# Fitting a nanobody to a Flavobteriaceae putative endonuclease

How does a binder grip a strand that mixes greasy side chains, charged lysines and backbone groups in need of hydrogen bonds? That is the problem posed by this site on a putative endonuclease from Flavobacteriaceae. Every structure and binding effect described here is predicted, and none is measured.

Target sequence: MHFLYIIYSAKADKYYTGESNDVPARIKLHNSHRFLKAFTKAASDWKIKLIFKCENKTDAVFLERYIKRMKSRKFIQKIIERPDILEEILSTR

Starting nanobody: QLQLVESGGGLVQAGGSMRLSCAASRNFISEEDGWHRQAPGKQRELVAKIDLWKAEYADSVKGRFTISRDNTKNTVYLQMNSLKVEDTAVYYCAARQFASTGYYWGQGTQVTVSS

This is the structural model for those sequences.
């Protein structure tokens, strides 16, 4: 079982999308800057906005790549508001 | 929106055990899930809550009740052991989403403990 997550930093005013089998641990790493090359090292106040359950890692990675390629803040906000979009994306892949 | 459906309530003898279930209608992980109860003539009180990191319990149920979350089934459980007549109440599950300040509530399930 694997998860797609969306986090937000008020300090940076930015969203970040990732995937993990252990979201709490991953967010802790983002906020501690243990990912030296990660986009999220610009802030330490990352808060969870969505955790979406996927059946496997392949689905979570697919959603992560899909969202990152869209490069759209409005699309991320729409997903947070209506997460059923993620199920639709998976079903039409 | 998120829908919560409780099950598992009913009549039980004092000293017995019962497990309540709260099924969620979506594949989202809640920020916090909880069980509350309301006995006749009393205000609704928190019984147990669980988030990504920890579970917390009301003093009156510590050591007897256990909250757990099964994310594969989108279900939250309340295992109630060593039940007392004082545990008689309507039990409600509640959930808070990460992007929301409000709680979603189930309809409630009656638990009656007879002596």
């Amino acid at each position: 079982m694997h998860f797609l997550y969306i986090i937000y930093s008020a300090k940076a005013d930015k969203y970040y999308t990732g995937e993990s089998n252990d979201v709490p641990a991953r967010i802790k790493l983002h906020n501690s800057h243990r990912f030296l090359k990660a986009f999220t090292k610009a802030a330490s106040d990352w808060k969870i906005k969505l955790i979406f359950k996927c059946e496997n890692k392949t689905d979570a990675v697919f959603l992560e790549r899909y969202i990152k390629r869209m490069k759209s803040r409005k699309f991320i906000q729409k997903i947070i508001e209506r997460p059923d979009i993620l199920e639709e994306i998976l079903s039409t892949r | 929106q998120l829908q919560l459906v409780e099950s598992g309530g009913g009549l039980v003898q004092a000293g017995g055990s019962m497990r309540l279930s709260c099924a969620a209608s979506r594949n989202f992980i809640s920020e916090e899930d909880g069980w509350h109860r309301q006995a006749p003539g009393k205000q609704r009180e928190l019984v147990a809550k669980i988030d990504l990191w920890k579970a917390e319990y009301a003093d009156s149920v510590k050591g007897r009740f256990t909250i757990s979350r099964d994310n594969t089934k989108n279900t939250v459980y309340l295992q109630m052991n060593s039940l007392k007549v004082e545990d008689t109440a309507v039990y409600y599950c509640a959930a808070r989403q990460f992007a929301s300040t409000g709680y979603y509530w189930g309809q409630g399930t009656q638990v009656t403990v007879s002596s």

Numbering runs sequentially along each chain, without an antibody scheme. Each round makes substitutions in the reference, the best design so far, which is initially the starting nanobody.

## The target strand and the loops around it

What happens with N27R+F98V in the binder? Predicted affinity is far lower. N27 in CDR1 hydrogen bonds to target K53 and E87, while F98 in CDR3 lies against target I48, K49 and I51. The variant cannot be placed reliably, and either the longer polar side chain or the missing ring could be responsible.

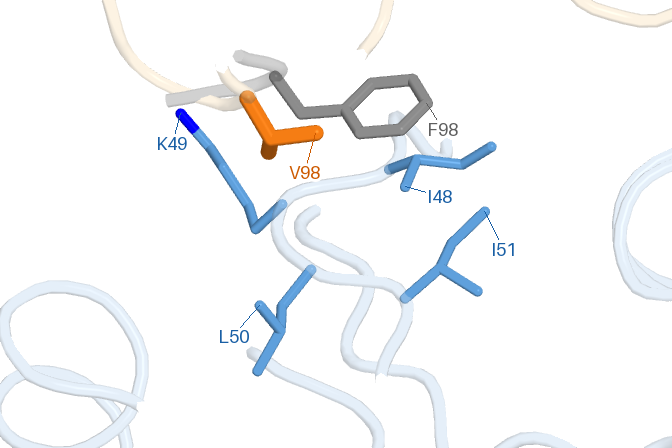
F98V overlaid on the reference pose near target I48, K49 and I51, with the old side chain gray, the new one orange and target residues blue. Dashes in these pictures mark polar contacts in a single prediction; only those that persist from model to model count as bonds in the text.

How does the isomer swap I29L fare? Predicted affinity is about the same, so the reference stays. Both side chains touch target F3 and I51, and the backbone hydrogen bond to I51 persists. Binder F28 also reaches target L50, without evident benefit.

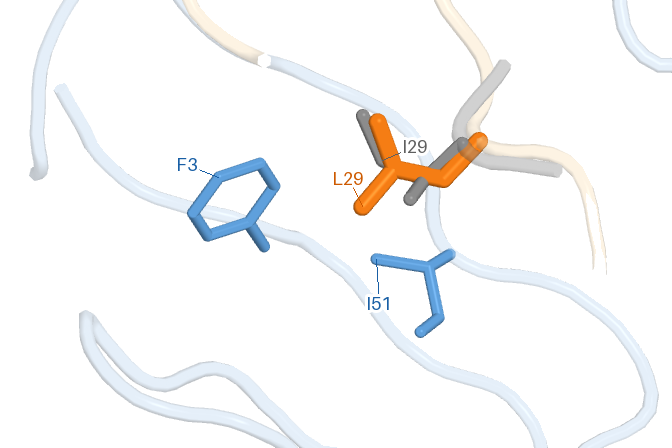
I29L beside target F3 and I51.

What about F28R+I29L? The pair has lower predicted affinity. Binder F28 normally rests against target F52 and P83, a nonpolar surface that probably suits a ring better than a charge. The new contacts are too uncertain to describe.

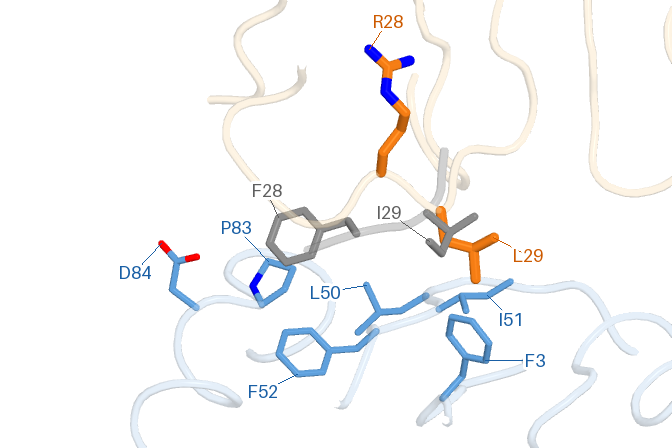
F28R+I29L overlaid on the reference pose near target F3, I51, F52 and P83.

Where does F28N+L52R lead? To far lower predicted affinity. Binder L52 in CDR2 covers target P24 and I51, so two hydrophobic contact residues turn polar together. Burying polar groups without partners is costly, a plausible cause, though no dependable complex emerges to show it.

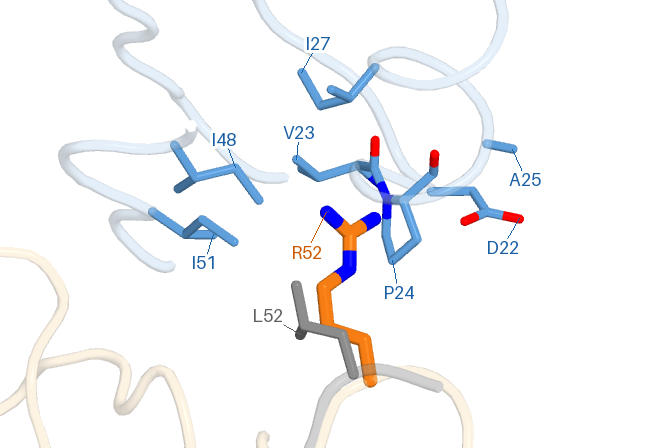
L52R overlaid on the reference pose near target P24, I48 and I51.

What does R26P do at the start of CDR1? It makes predicted affinity much lower and leaves the binding geometry unresolved. Proline cannot replace the salt bridge from binder R26 to target D84. It also restricts the backbone, so loop shape may matter as well as charge.

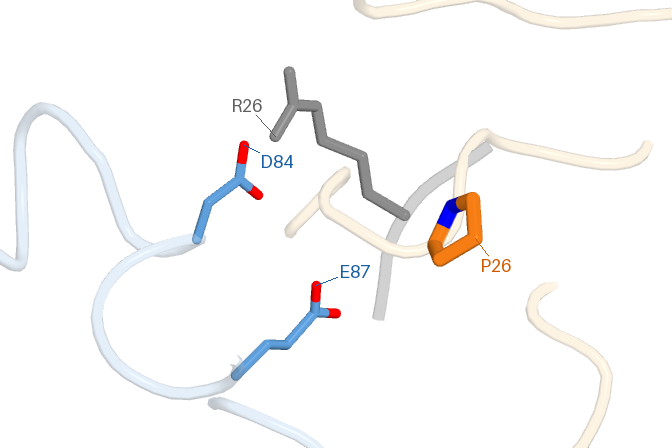
R26P overlaid on the reference pose near target D84 and E87.

And F28R by itself? Predicted affinity is lower, as it is alongside I29L. The arginine is therefore enough to cause a loss. Its placement is uncertain, but it presumably covers target F52 and P83 less well than phenylalanine.

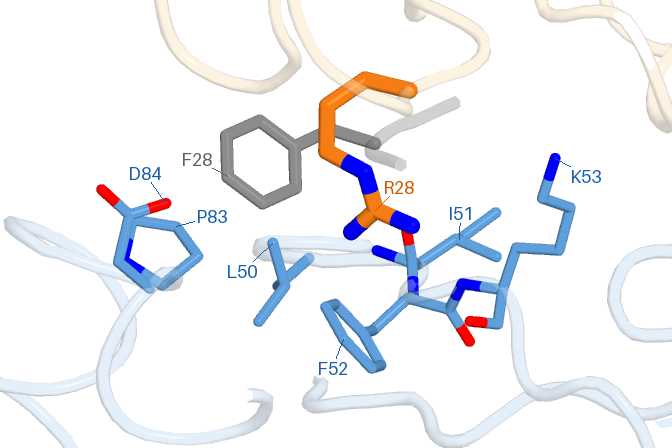
F28R overlaid on the reference pose near target F52, P83 and D84.

What if rings replace rings, in F28Y+W53F? Predicted affinity comes out far lower, with no trustworthy structure. A hydroxyl is added near target F52 and P83, while binder W53, which leans on target P24, shrinks. The two effects cannot be separated.

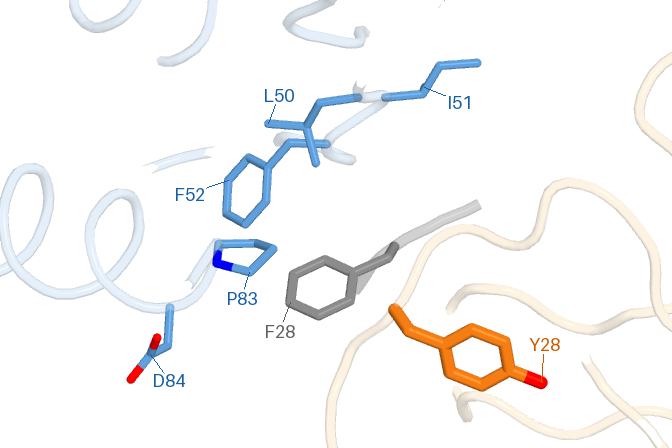
F28Y beside target F52, P83 and D84.

How does F28Y+I29L compare with the reference? Its predicted affinity is far lower. Since I29L alone preserves the contacts with target F3 and I51, suspicion falls on the tyrosine or the pairing. The hydroxyl may be hard to accommodate in this background, but the model is too uncertain to show how.

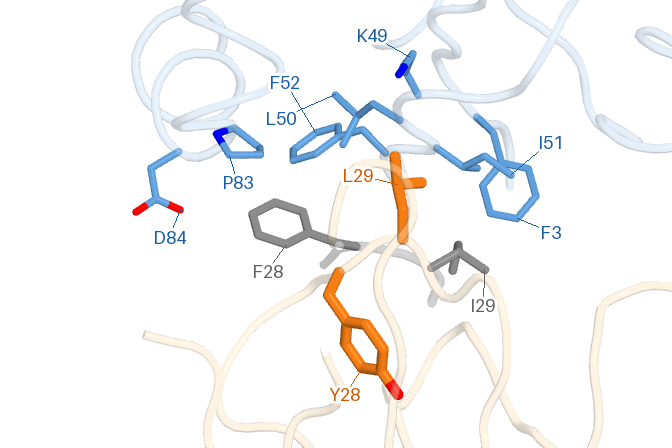
F28Y+I29L overlaid on the reference pose near target F3, I51, F52 and P83.

What follows from F28H+A99M? Much lower predicted affinity, and no settled placement. Histidine offers target F52 and P83 a smaller, more polar ring. Binder A99 only grazes target K49 and I80, and there may be too little room for methionine. Either could contribute.

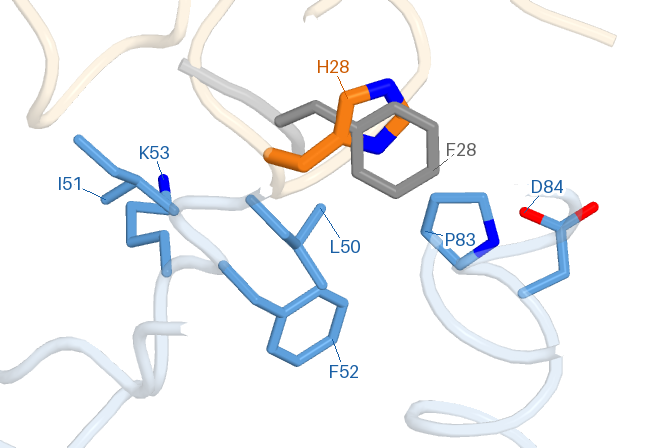
F28H beside target F52 and P83.

How does the site respond to two new charges, N27D+I29R? Predicted affinity is far lower. In the reference geometry, aspartate would face the like charge of target E87, and arginine would meet nonpolar target F3 and I51. Both look unfavorable, although the variant's own geometry is unclear.

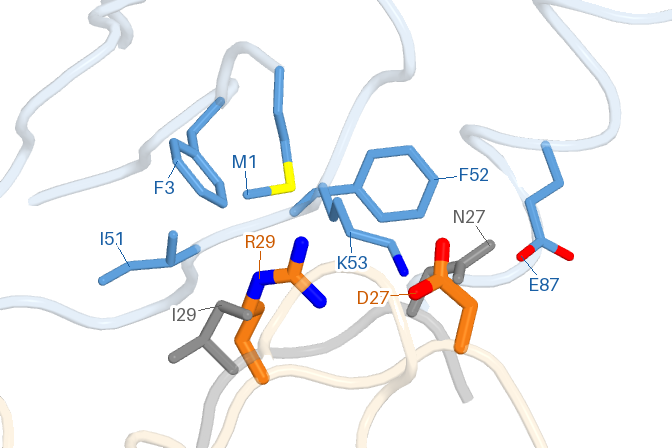
N27D+I29R overlaid on the reference pose near target F3, I51, K53 and E87.

What about two aliphatic side chains, N27L+F98I? These give far lower predicted affinity and no reliable complex. Leucine cannot make the asparagine's side-chain hydrogen bonds to target K53 and E87. Isoleucine lacks the broad face that binder F98 presents to the strand, so the cost may be shared.

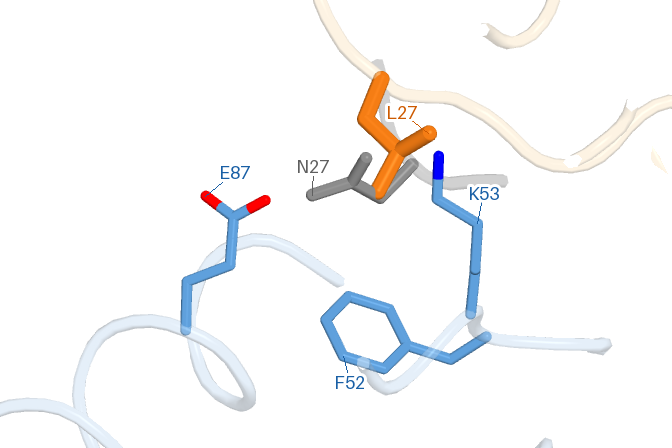
N27L overlaid on the reference pose near target F52, K53 and E87.

## The patch around target I51

What does F98V do alone? Predicted affinity is far lower. The new contacts cannot be established, but valine is probably too short to span target I48, K49 and I51 as the ring does. Being hydrophobic is evidently not enough here.

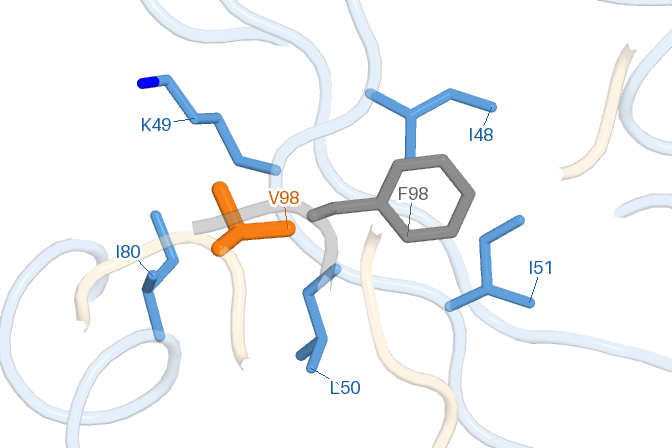
F98V beside target I48, K49 and I51.

How does R26I+F98I turn out? Predicted affinity is much lower, and the binder's position is uncertain. The pair removes both the charge that meets target D84 and the ring over target I48, K49 and I51. This fits a need for binder F98 without isolating it.

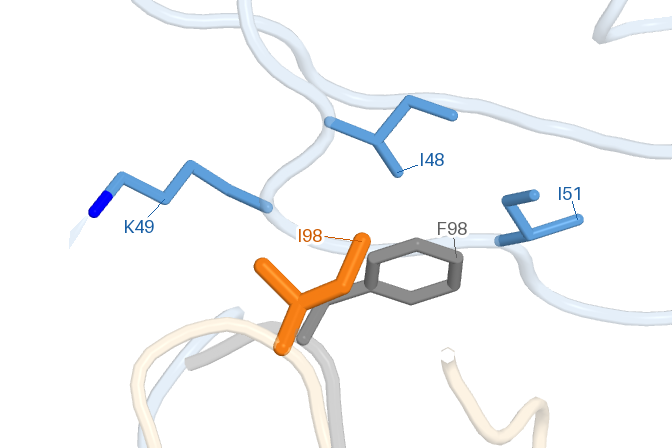
F98I overlaid on the reference pose near target I48, K49 and I51.

What is the effect of L52T in CDR2? Far lower predicted affinity. Threonine is shorter and more polar than leucine and likely leaves target P24 and I51 poorly covered. That inference rests on the old contacts, since the new ones are unresolved.

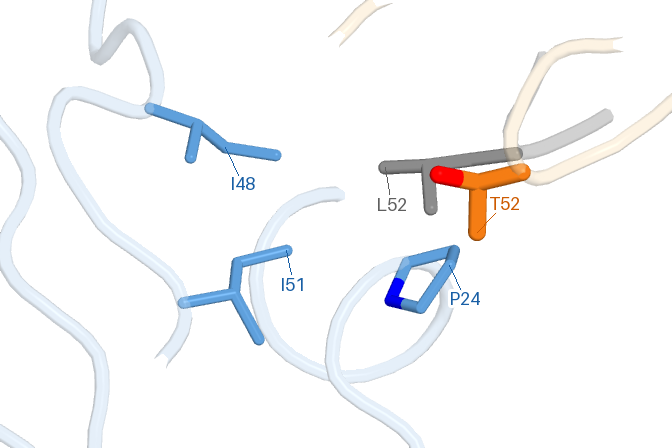
L52T overlaid on the reference pose near target P24, I48 and I51.

## CDR1 and the helical rim

What comes of I29L+S100K? Predicted affinity is higher, and both substitutions enter the reference. Binder L29 keeps the contacts with target F3 and I51, and binder F28 gains target L50. Binder S100 has no steady partner, whereas K100 just reaches target E81.

Because I29L alone makes little difference, the lysine probably drives the gain, perhaps through charge attraction. The gain comes even though binder R26 loses its salt bridge to target D84 and binder N27 loses some packing against target K53.

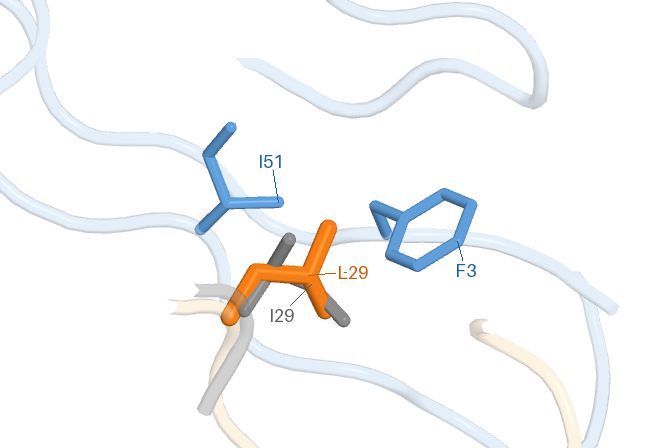
I29L beside target F3 and I51.

What does F28Y+D33M do in this background? It yields higher predicted affinity and becomes the reference. Binder Y28 touches target L50, F52 and P83 just as phenylalanine does, and neither residue at binder position 33 has a steady target contact. Binder K100 gains a hydrogen bond to the backbone of target E81.

Tyrosine accompanies large losses in earlier rounds, so its effect seems to depend on its surroundings. M33 may help indirectly by altering the binder's loops, but neither substitution can take the credit alone.

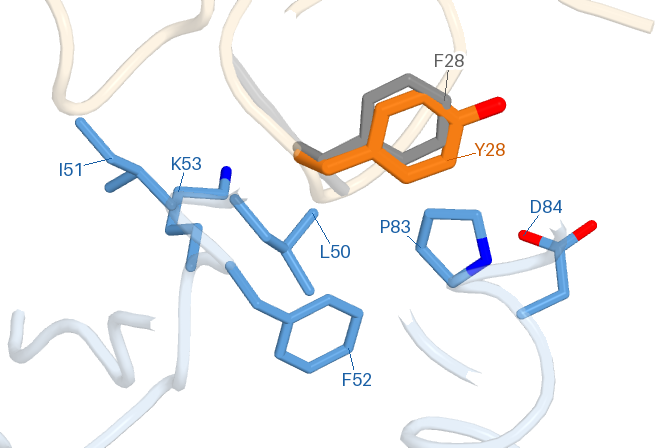
F28Y beside target L50, F52 and P83.

How does N27Y+W53F fare? Predicted affinity is lower. Binder Y27 keeps the backbone hydrogen bond to target K53 but loses packing against F52 and K53, and it touches target E87 without hydrogen bonding. Binder F53 retains the tryptophan's contacts with target P24 and K28, while binder R26 gains a backbone hydrogen bond to target K53. The lost contacts point toward position 27, though the smaller ring at 53 may also count.

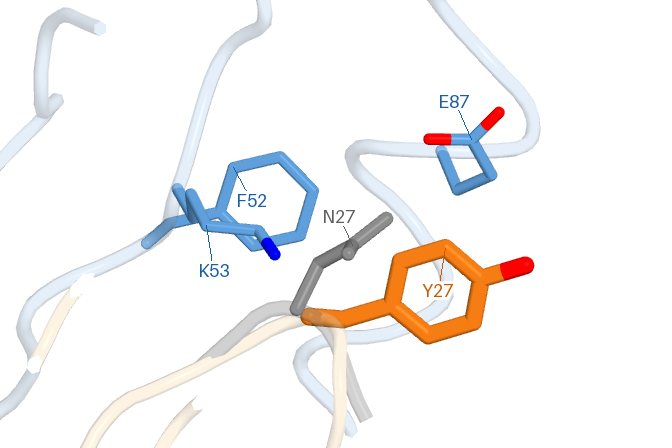
N27Y beside target F52, K53 and E87.

And N27Y+F98L? Here predicted affinity is far lower, with no credible arrangement of the complex. The hydrogen bond to target E87 is again at risk, and leucine removes the ring over target I48, K49 and I51. The larger drop is consistent with the other replacements of binder F98.

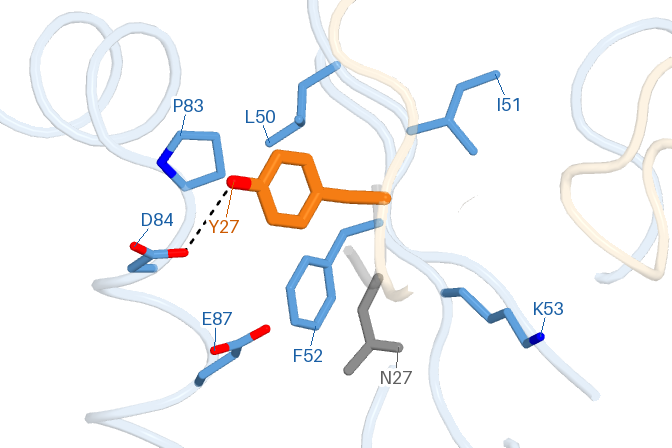
N27Y beside target F52, K53, D84 and E87.

What does S30P do within CDR1? Predicted affinity is higher, and the proline joins the reference. Neither serine nor proline makes a steady target contact, and binder Y28 even loses its packing against target L50 and F52. The contacts do not explain the gain; proline may hold the loop nearer its bound shape.

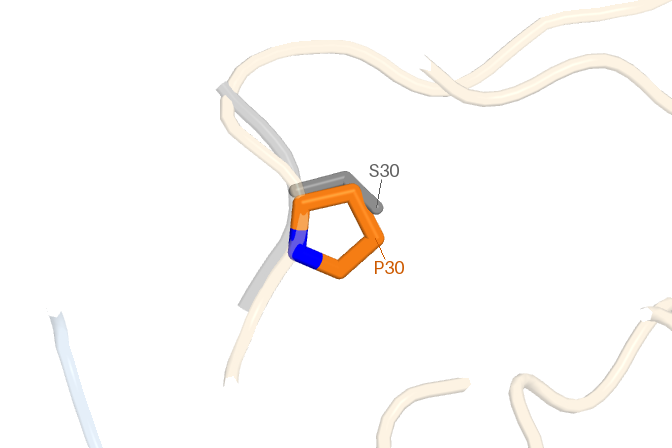
S30P, with no target residue close enough to be drawn.

## The whole interface

The best design carries F28Y+I29L+S30P+D33M+S100K, and its predicted affinity is far higher than that of the start.

Final nanobody: QLQLVESGGGLVQAGGSMRLSCAASRNYLPEEMGWHRQAPGKQRELVAKIDLWKAEYADSVKGRFTISRDNTKNTVYLQMNSLKVEDTAVYYCAARQFAKTGYYWGQGTQVTVSS

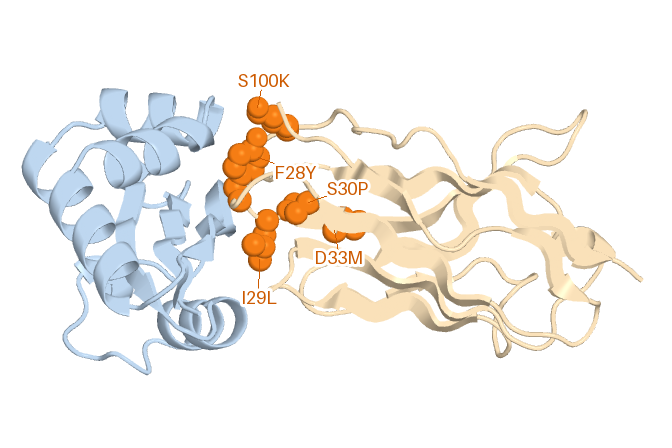
The final complex, with the target pale blue, the binder pale orange and side chains that differ from the start as orange spheres.

So what does this target want? The predictions favor a CDR1 that hydrogen bonds, backbone to backbone, with target K53 and I51 through binder positions 27 and 29. They favor a small amide at 27 to meet target E87, and leucine or isoleucine at 29 against target F3 and I51. Around these they favor hydrophobic cover: binder F98 over target I48, K49 and I51, binder L52 and W53 against target P24, and a six-membered ring at binder position 28 against target P83.

At the rim, the predictions favor binder K100 near target E81 and retaining binder R26, whose salt bridge to target D84 is present again in the final model. They also favor binder P30, and Y28 only in the company of M33 and K100. They argue against an aliphatic residue at binder position 98, a polar one at 52, arginine at 28 and proline at 26. Replacing binder N27 or W53 also looks unfavorable, although those substitutions are only tested in pairs.